Interviewer: One aspartate on this target seems to draw half the binder towards it. The target is a lipocalin-like domain-containing protein from Flavobacterium, and the binder is a nanobody. Here are the two starting sequences.
Target: MKKQILTLGAAALLLASCSSDDNGSSSIDQSLLHKKWYYVSYEVGGQNFPYDDHEACGKDYIELKADGTVRDVDVSDCEEVVDQYNYTVDGNTITLSLAGVTRTGKVLKLTGNTLQVEATFDFDGDGTAEVVKENYTSIQ
Starting nanobody: DVQLQASGGGSVQAGGSLRLSCVASQNVSGFEYMGWYRQVPGSQRERVALILGGNIQYAGSVEGRFTISRDNAKNSIYLQMNNLKPEDSAVYYCRALDSKFYWGQGTQVTVSS

The two are predicted to dock like this:
């Protein structure tokens, strides 16, 4: 993977998670989650950072499945590399887990074509966590 | 840059065993993430075994049959594969994280029925 694992859908579980206590009163329609979500951009401090690691031969995506698994697919040298994690949903909060390490994010938007998740992690590698909005699309 | 060299593949009959080795060019004790992946031609490359922060995880299809381990003195990561099945036939790759992810070259495992 060319990029550090800095997103909710990537193997960023290697970074210590600072979970938010926001238990959101609204719930989401989980059936809308069960599809491929292609990486689009990140929003940090009002700035937008387009996802720039897609290859011409295929796009990177996460796929959330009804059985509680997520497949994080990185296209590298035109080969799909899959990292599988588990996830749960409680209200509007997604929790990813791998090998006993967890990370949470809050779903801010979910439609048939759009997923936005807010998480807090060290986006720019400076040792300080930032609030990051991760934008995904189901349209390839 | 980290160099990873995987070896130990070969041909075995179903029910047999193989041990894969992955030797790193530098000290493996600092790697937080060490994993074994496998790929059948035309398919996705998928993780079968992982050491992450002292914890170990296996894909369900290999749990109970495969064992990942680390030997810091030999700068090596191993995959012991027991009770091999034809569906375990694949090219196997090791992967490690040291500031960024690195891959080893593949080693072929072929299991005959």
Which aspartate is it, and what surrounds it?

Designer: It is the target's Asp83, on a strand. The nanobody's Tyr33, in CDR1, and framework Tyr37 hydrogen-bond to it, while framework Arg47 and CDR3's Arg95 form salt bridges with it. Beside it lies a greasy patch, the target's Leu14, Leu98, Ala99 and Val101, covered by Leu50 and Leu52 of CDR2 and Leu97 of CDR3. The structures and the verdicts we discuss are all computed; no affinity here is measured. This starting nanobody is the first reference.

Interviewer: Characterise the predicted binding outcome of p.Leu50Gln, p.Leu52Trp, p.Leu97Met and p.Ser99Ala together.

Designer: Strongly impaired binding, by prediction, so the reference stays. In it, Leu50 packs on the target's Leu98, Leu52 covers Leu14, Leu98, Ala99 and Val101, and Leu97 sits on Leu14. Ser99 only grazes Gln4. The variant has no reliable modelled placement, so its new contacts can't be read. Polar glutamine probably suits the greasy patch poorly, but four swaps together leave the blame unassigned.

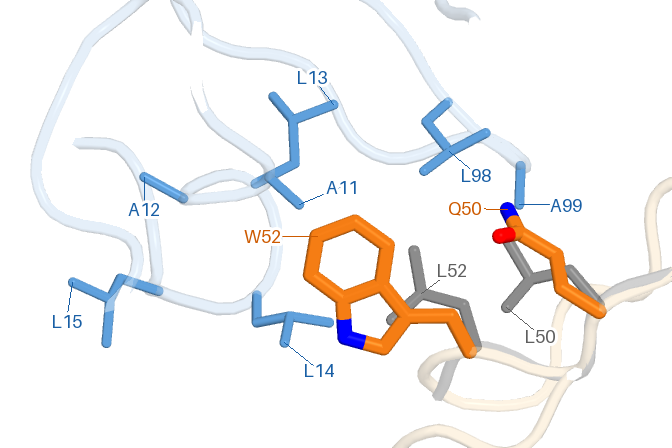
p.Leu52Trp and p.Leu50Gln laid onto the earlier design's pose near the target's Leu14, Leu98 and Ala99, with old side chains gray, new ones orange and target residues blue. In every panel, a dashed line is a polar contact in that particular model; the text counts only contacts that most of the models share.

Interviewer: Would p.Asp98Arg with p.Ser99Ile, both in CDR3, be a step backward for this binder?

Designer: No, more like standing still: predicted binding is about the same, and the reference is kept. Asp98 has no steady contact at first, and Arg98 merely grazes the target's Leu15 and Gly125. Ile99 does find greasy company in Leu6 and Phe123. The pose shifts, though, and framework Gln44 loses its hydrogen bonds to the target's Arg71 and Glu80. Gains and losses may roughly cancel.

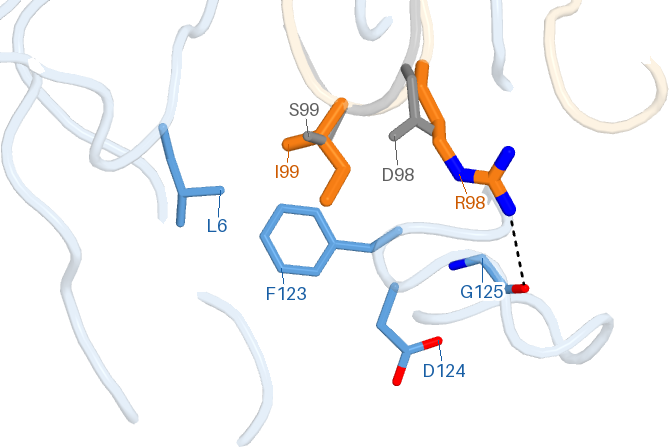
p.Ser99Ile and p.Asp98Arg near the target's Leu6, Phe123, Asp124 and Gly125, with the old binder laid onto the new pose.

Interviewer: Take p.Tyr33Phe and p.Leu52Met. Does that variant retain less predicted affinity for the target than the reference?

Designer: Yes, it is predicted to retain less, and the reference stands. Tyr33 packs on the target's Leu14 and hydrogen-bonds to Asp83; phenylalanine lacks the hydroxyl, so that bond probably goes. Leu52 covers the greasy patch, and methionine is greasy too, so its share in the loss is unclear. The model is too unsure of this variant's pose to show what replaces those contacts.

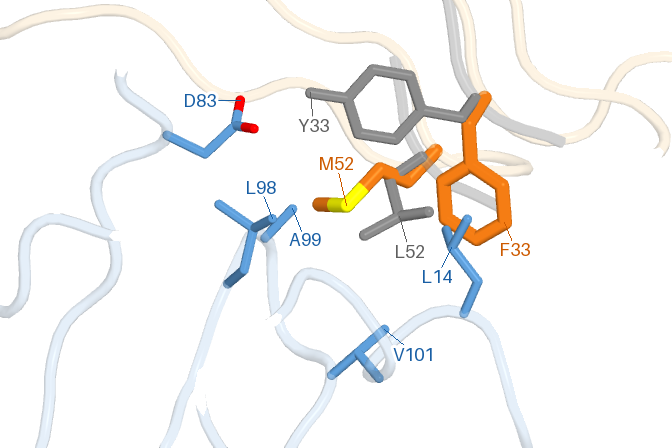
p.Leu52Met and p.Tyr33Phe laid onto the earlier design's pose, near the target's Leu14, Asp83, Leu98, Ala99 and Val101.

Interviewer: Which direction does the predicted affinity move with p.Tyr33Phe and p.Leu50Arg?

Designer: Downward, and by a lot, so nothing is carried forward. The same tyrosine is changed, but its partner is now Leu50, which rests on the target's Leu98. Arginine brings a charge to that greasy contact, a likely handicap. Again there is no dependable pose, and the two swaps aren't separated.

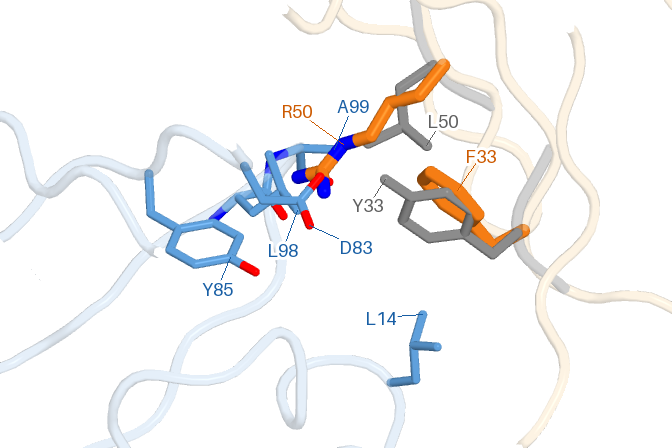
p.Tyr33Phe and p.Leu50Arg laid onto the earlier design's pose, near the target's Leu14, Asp83, Tyr85, Leu98 and Ala99.

Interviewer: How does the variant with p.Arg95Pro and p.Leu97Pro, both in CDR3, fare in prediction against the reference?

Designer: It fares much worse, and the reference remains. Arg95 forms a salt bridge with the target's Asp83, and Leu97 packs on Leu14. Proline has no charge to offer Asp83, which probably costs binding, and two prolines may also stiffen the loop. The modelled complex is too uncertain to say more.

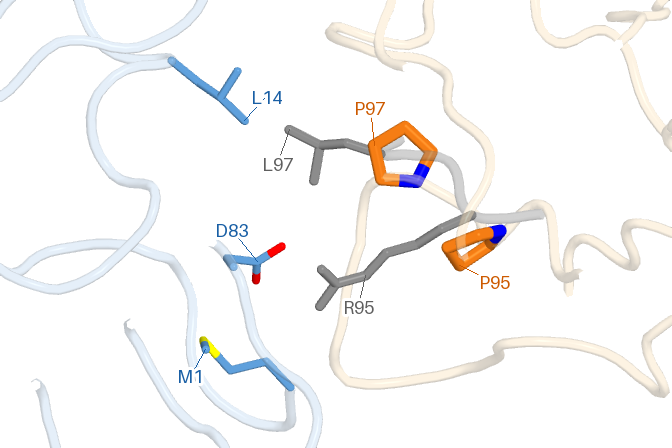
p.Leu97Pro and p.Arg95Pro laid onto the earlier design's pose, near the target's Met1, Leu14 and Asp83.

Interviewer: Should p.Leu50Phe with p.Leu52Arg, in CDR2, be considered a gain-of-binding variant?

Designer: No, it is predicted to lose binding heavily, and the reference holds. Both leucines lie on the greasy patch: Leu50 on the target's Leu98, Leu52 on Leu14, Leu98, Ala99 and Val101. Phenylalanine stays greasy but is larger; arginine puts charge where Leu52 has only nonpolar neighbours, which is probably unfavourable. No trustworthy pose emerges to tell the two apart.

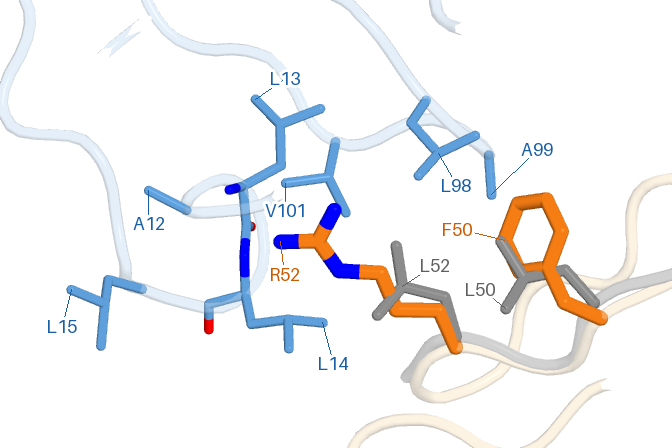
p.Leu52Arg and p.Leu50Phe laid onto the earlier design's pose, near the target's Leu14, Leu98, Ala99 and Val101.

Interviewer: Characterise the predicted outcome of p.Ser99Ile with p.Phe101Ser, in CDR3.

Designer: Improved binding, by prediction, and this variant becomes the new reference. Ser99 and Phe101 do little at first, grazing the target's Gln4 and Ile5. Ile99 now packs on Tyr42, and Ser101 lightly touches Asp53 and Asp74. The pose shifts: framework Arg45 gains a salt bridge with Asp77, Lys100 packs on Asp53, and Gln44 gives up its bonds to Arg71 and Glu80. A greasy side chain at 99 probably helps, though the pair isn't split.

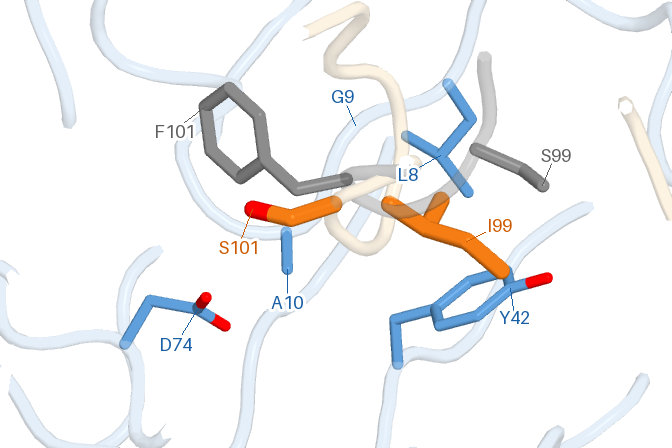
p.Ser99Ile and p.Phe101Ser near the target's Leu8, Gly9, Ala10, Tyr42 and Asp74, with the old binder laid onto the new pose.

Interviewer: From that reference, would p.Gln26Leu, p.Tyr33Asp, p.Asp98Tyr and p.Ile99Val be a step backward?

Designer: Yes, predicted binding worsens, and the reference is unchanged. Tyr33 hydrogen-bonds to the target's Asp83; Asp33 drops that and forms a salt bridge with Arg103 instead. Leu50 also loses its packing on Leu98. Val99 still packs on Tyr42, position 98 has only light contacts before and after, and position 26 has no steady contact either way. Placing an acid near Asp83 is a plausible cost, but four swaps share the result.

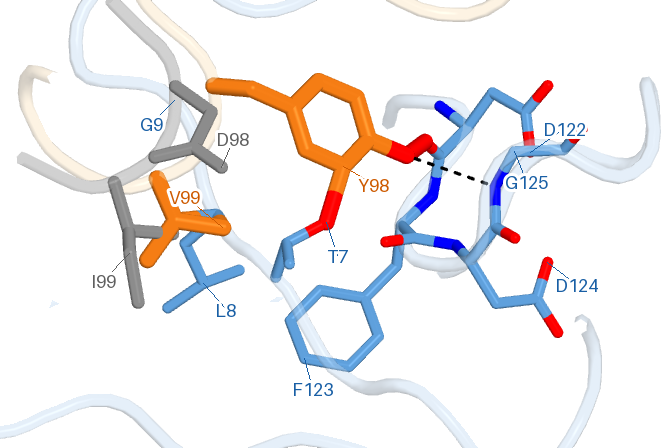
p.Ile99Val and p.Asp98Tyr near the target's Thr7, Leu8, Phe123, Asp124 and Gly125.

Interviewer: Does the variant with p.Asn55Val and p.Ile99Ser retain less predicted affinity than the reference?

Designer: Yes, far less, so the reference stays. In CDR2, the side chain of Asn55 hydrogen-bonds to the backbone of the target's Ala99; Val55 keeps the packing on Val101 but can't make that bond. In CDR3, Ile99 packs on Tyr42, while Ser99 just brushes Leu6 and Tyr51. Both changes probably hurt, in proportions the prediction doesn't reveal.

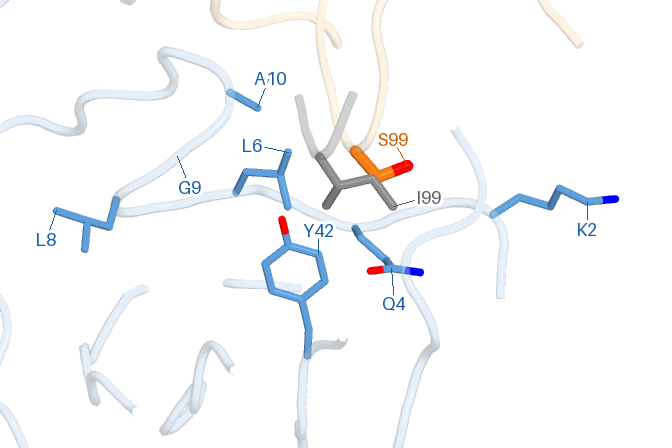
p.Ile99Ser near the target's Leu6, Leu8, Gly9, Ala10 and Tyr42.

Interviewer: Which direction does predicted affinity move with p.Asp98Gln and p.Ser101Trp?

Designer: Sharply downward, and the reference is retained. Gln98 grazes the target's Phe123, no firmer a contact than Asp98 has. Trp101 packs on Gly9, where Ser101 had only light touches to Asp53 and Asp74. Meanwhile the pose shifts, and Leu97, Lys100 and framework Trp103 lose their packing on Ala11, Asp53 and Ser76. The bulk of tryptophan may be what disturbs them.

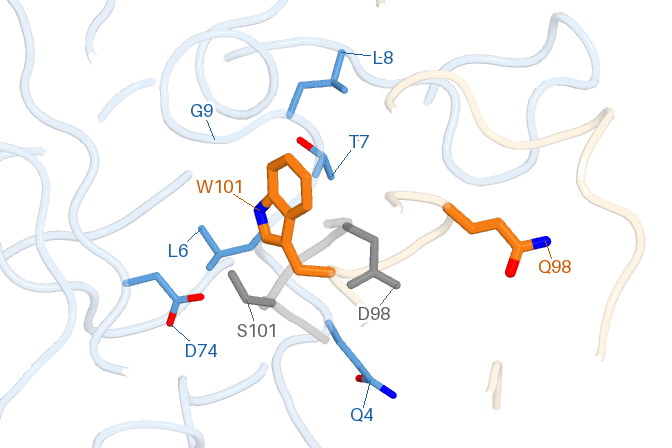
p.Ser101Trp and p.Asp98Gln near the target's Leu6, Thr7, Leu8, Gly9 and Asp74.

Interviewer: How does the variant with p.Gln57Glu, in CDR2, and p.Asp98Arg, in CDR3, fare in prediction?

Designer: It fares better, and it becomes the reference. Glu57 packs on the target's Ala99 just as Gln57 does. Position 98 changes more: Asp98 has only light contacts, whereas the side chain of Arg98 hydrogen-bonds to the backbone of Phe123 and Asp124 and packs on Asp124 and Gly125. A positive charge probably suits this acidic loop better than a negative one. The contacts point to Arg98, but neither swap is tested alone.

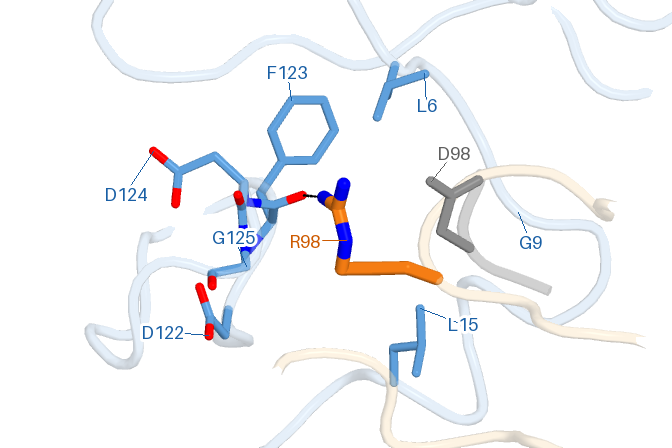
p.Asp98Arg near the target's Asp122, Phe123, Asp124 and Gly125.

Interviewer: Should p.Tyr33Phe, p.Met34Ile, p.Ile99Trp and p.Lys100Arg together be considered a gain-of-binding variant?

Designer: Yes, it is predicted to gain binding, and it becomes the reference. Trp99 packs on the target's Tyr42, Asp52 and Phe123, and its backbone hydrogen-bonds to Tyr42; Ile99 packs on Leu6, Thr7 and Phe123. Lys100 has a salt bridge with Asp52, while Arg100 has one with Asp52 and another with Asp53. Phe33 loses the hydrogen bond to Asp83, and position 34 has no steady contact. The aromatic and charged gains in CDR3 probably outweigh that loss, though the swaps aren't separated.

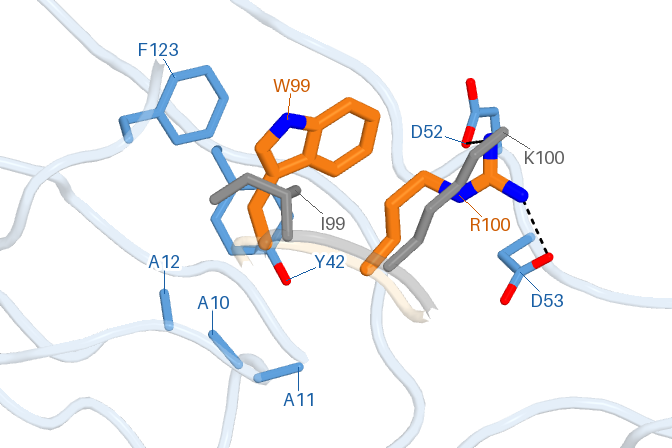
p.Ile99Trp and p.Lys100Arg near the target's Tyr42, Asp52, Asp53 and Phe123.

Interviewer: Characterise the predicted outcome of p.Phe33Val with p.Leu97Trp.

Designer: Impaired binding, by prediction; the reference stays. Phe33 lightly touches the target's Asp83, Tyr85 and Leu98, and the smaller Val33 has no steady contact. Trp97 packs on Thr7, Gly9, Ala10 and Ala12, where Leu97 had nothing steady, and Arg95 gains a salt bridge with Asp74. Leu50, however, comes off Leu98. The contacts don't clearly explain why the balance is negative.

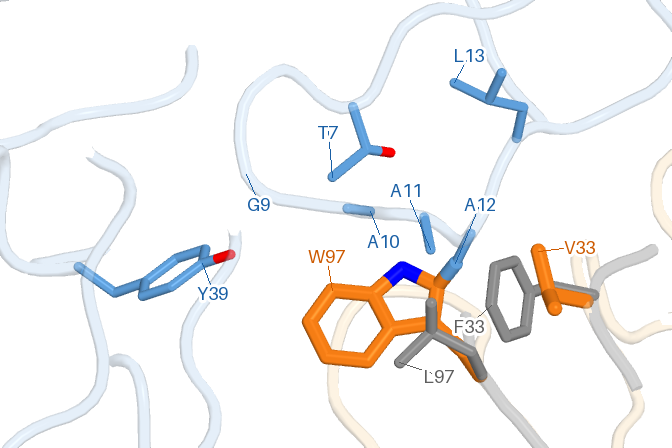
p.Leu97Trp and p.Phe33Val near the target's Thr7, Gly9, Ala10 and Ala12.

Interviewer: Would p.Trp99Ile with p.Arg100Ala be a step backward?

Designer: Yes, predicted binding worsens, and the reference is kept. Ile99 packs on the target's Leu8 and Phe123 but loses Tyr42 and Asp52. Ala100 only brushes Asp53, with both salt bridges gone. The pose shifts too, and Arg98 loses its contacts with Phe123. Removing a positive charge beside two aspartates is probably costly, though the tryptophan leaves at the same time.

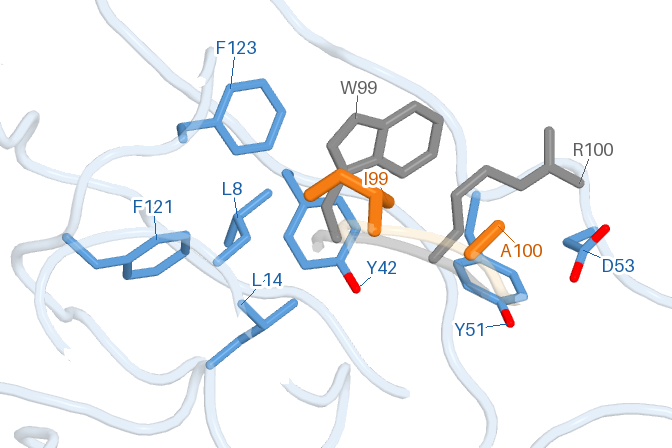
p.Trp99Ile and p.Arg100Ala near the target's Leu8, Tyr42, Asp53 and Phe123.

Interviewer: Does the variant with p.Arg98Trp and p.Trp99Met retain less predicted affinity than the reference?

Designer: Yes, it retains less, so the reference stands. Trp98 packs on the target's Leu6, Phe121, Asp122 and Phe123, and its side chain still hydrogen-bonds to the backbone of Phe123. Met99 packs on Thr7, Phe121 and Phe123 but gives up Tyr42. Framework Arg45 loses its hydrogen bond to Ser76. New contacts are plentiful, so the loss of arginine's charge near Asp122 and Asp124 is only a possible reason.

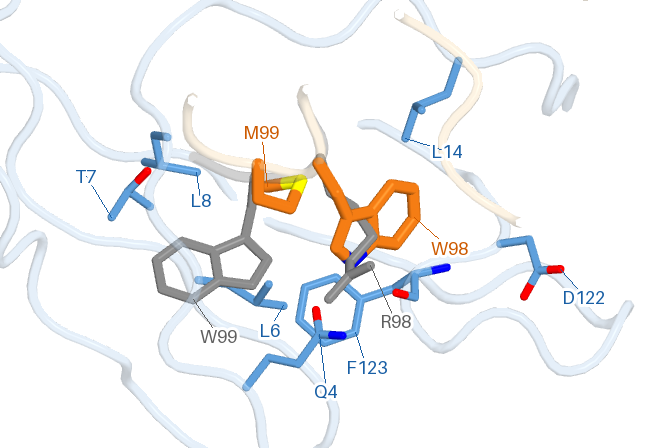
p.Arg98Trp and p.Trp99Met near the target's Leu6, Thr7, Leu8, Asp122 and Phe123.

Interviewer: Which design is the overall best, then?

Designer: The one with Phe33, Ile34, Glu57, Arg98, Trp99, Arg100 and Ser101, predicted to bind far better than the starting nanobody.
Best design: DVQLQASGGGSVQAGGSLRLSCVASQNVSGFEFIGWYRQVPGSQRERVALILGGNIEYAGSVEGRFTISRDNAKNSIYLQMNNLKPEDSAVYYCRALRWRSYWGQGTQVTVSS

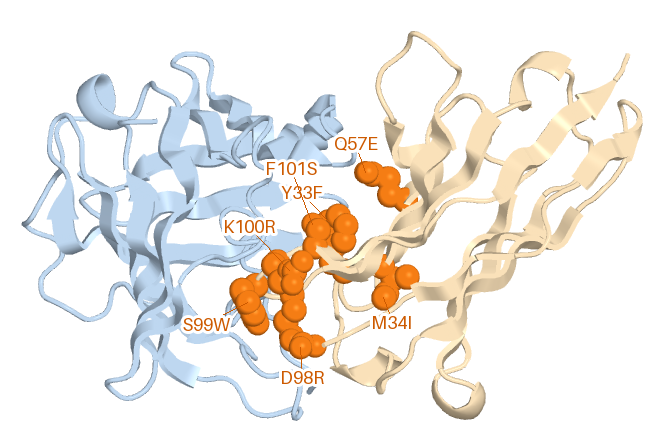
The whole complex, target pale blue and binder pale orange, with the side chains that differ from the start as orange spheres.

Interviewer: What does this target want from a binder?

Designer: The predictions favor positive charge facing its acids. Arg47 and Arg95 answer Asp83, Arg100 answers Asp52 and Asp53, and Arg98 suits the loop from Phe123 to Gly125. Arg98 isn't a guaranteed gain, since its first appearance, in a different pose, is neutral.

At 99, a large aromatic reaching Tyr42 and Phe123 looks best. Isoleucine there accompanies an earlier gain, while serine, valine and methionine appear only in swaps that lose. At 101, small serine is favored over bulky tryptophan.

In CDR2, keep Leu50 and Leu52 on the greasy patch around Leu98 and Val101: every replacement tried there loses, charged, polar or merely reshaped, though always alongside other swaps. Keep Asn55 for its bond to the backbone of Ala99. Position 33 stays open, because phenylalanine appears in both losing and gaining variants, while aspartate and valine appear only in losing ones.

Avoid prolines at 95 and 97, charge on the greasy patch, and trading CDR3's arginines for neutral side chains. Most swaps come in groups, so these remain leanings of the predictions, and whether any of these designs really binds is unknown.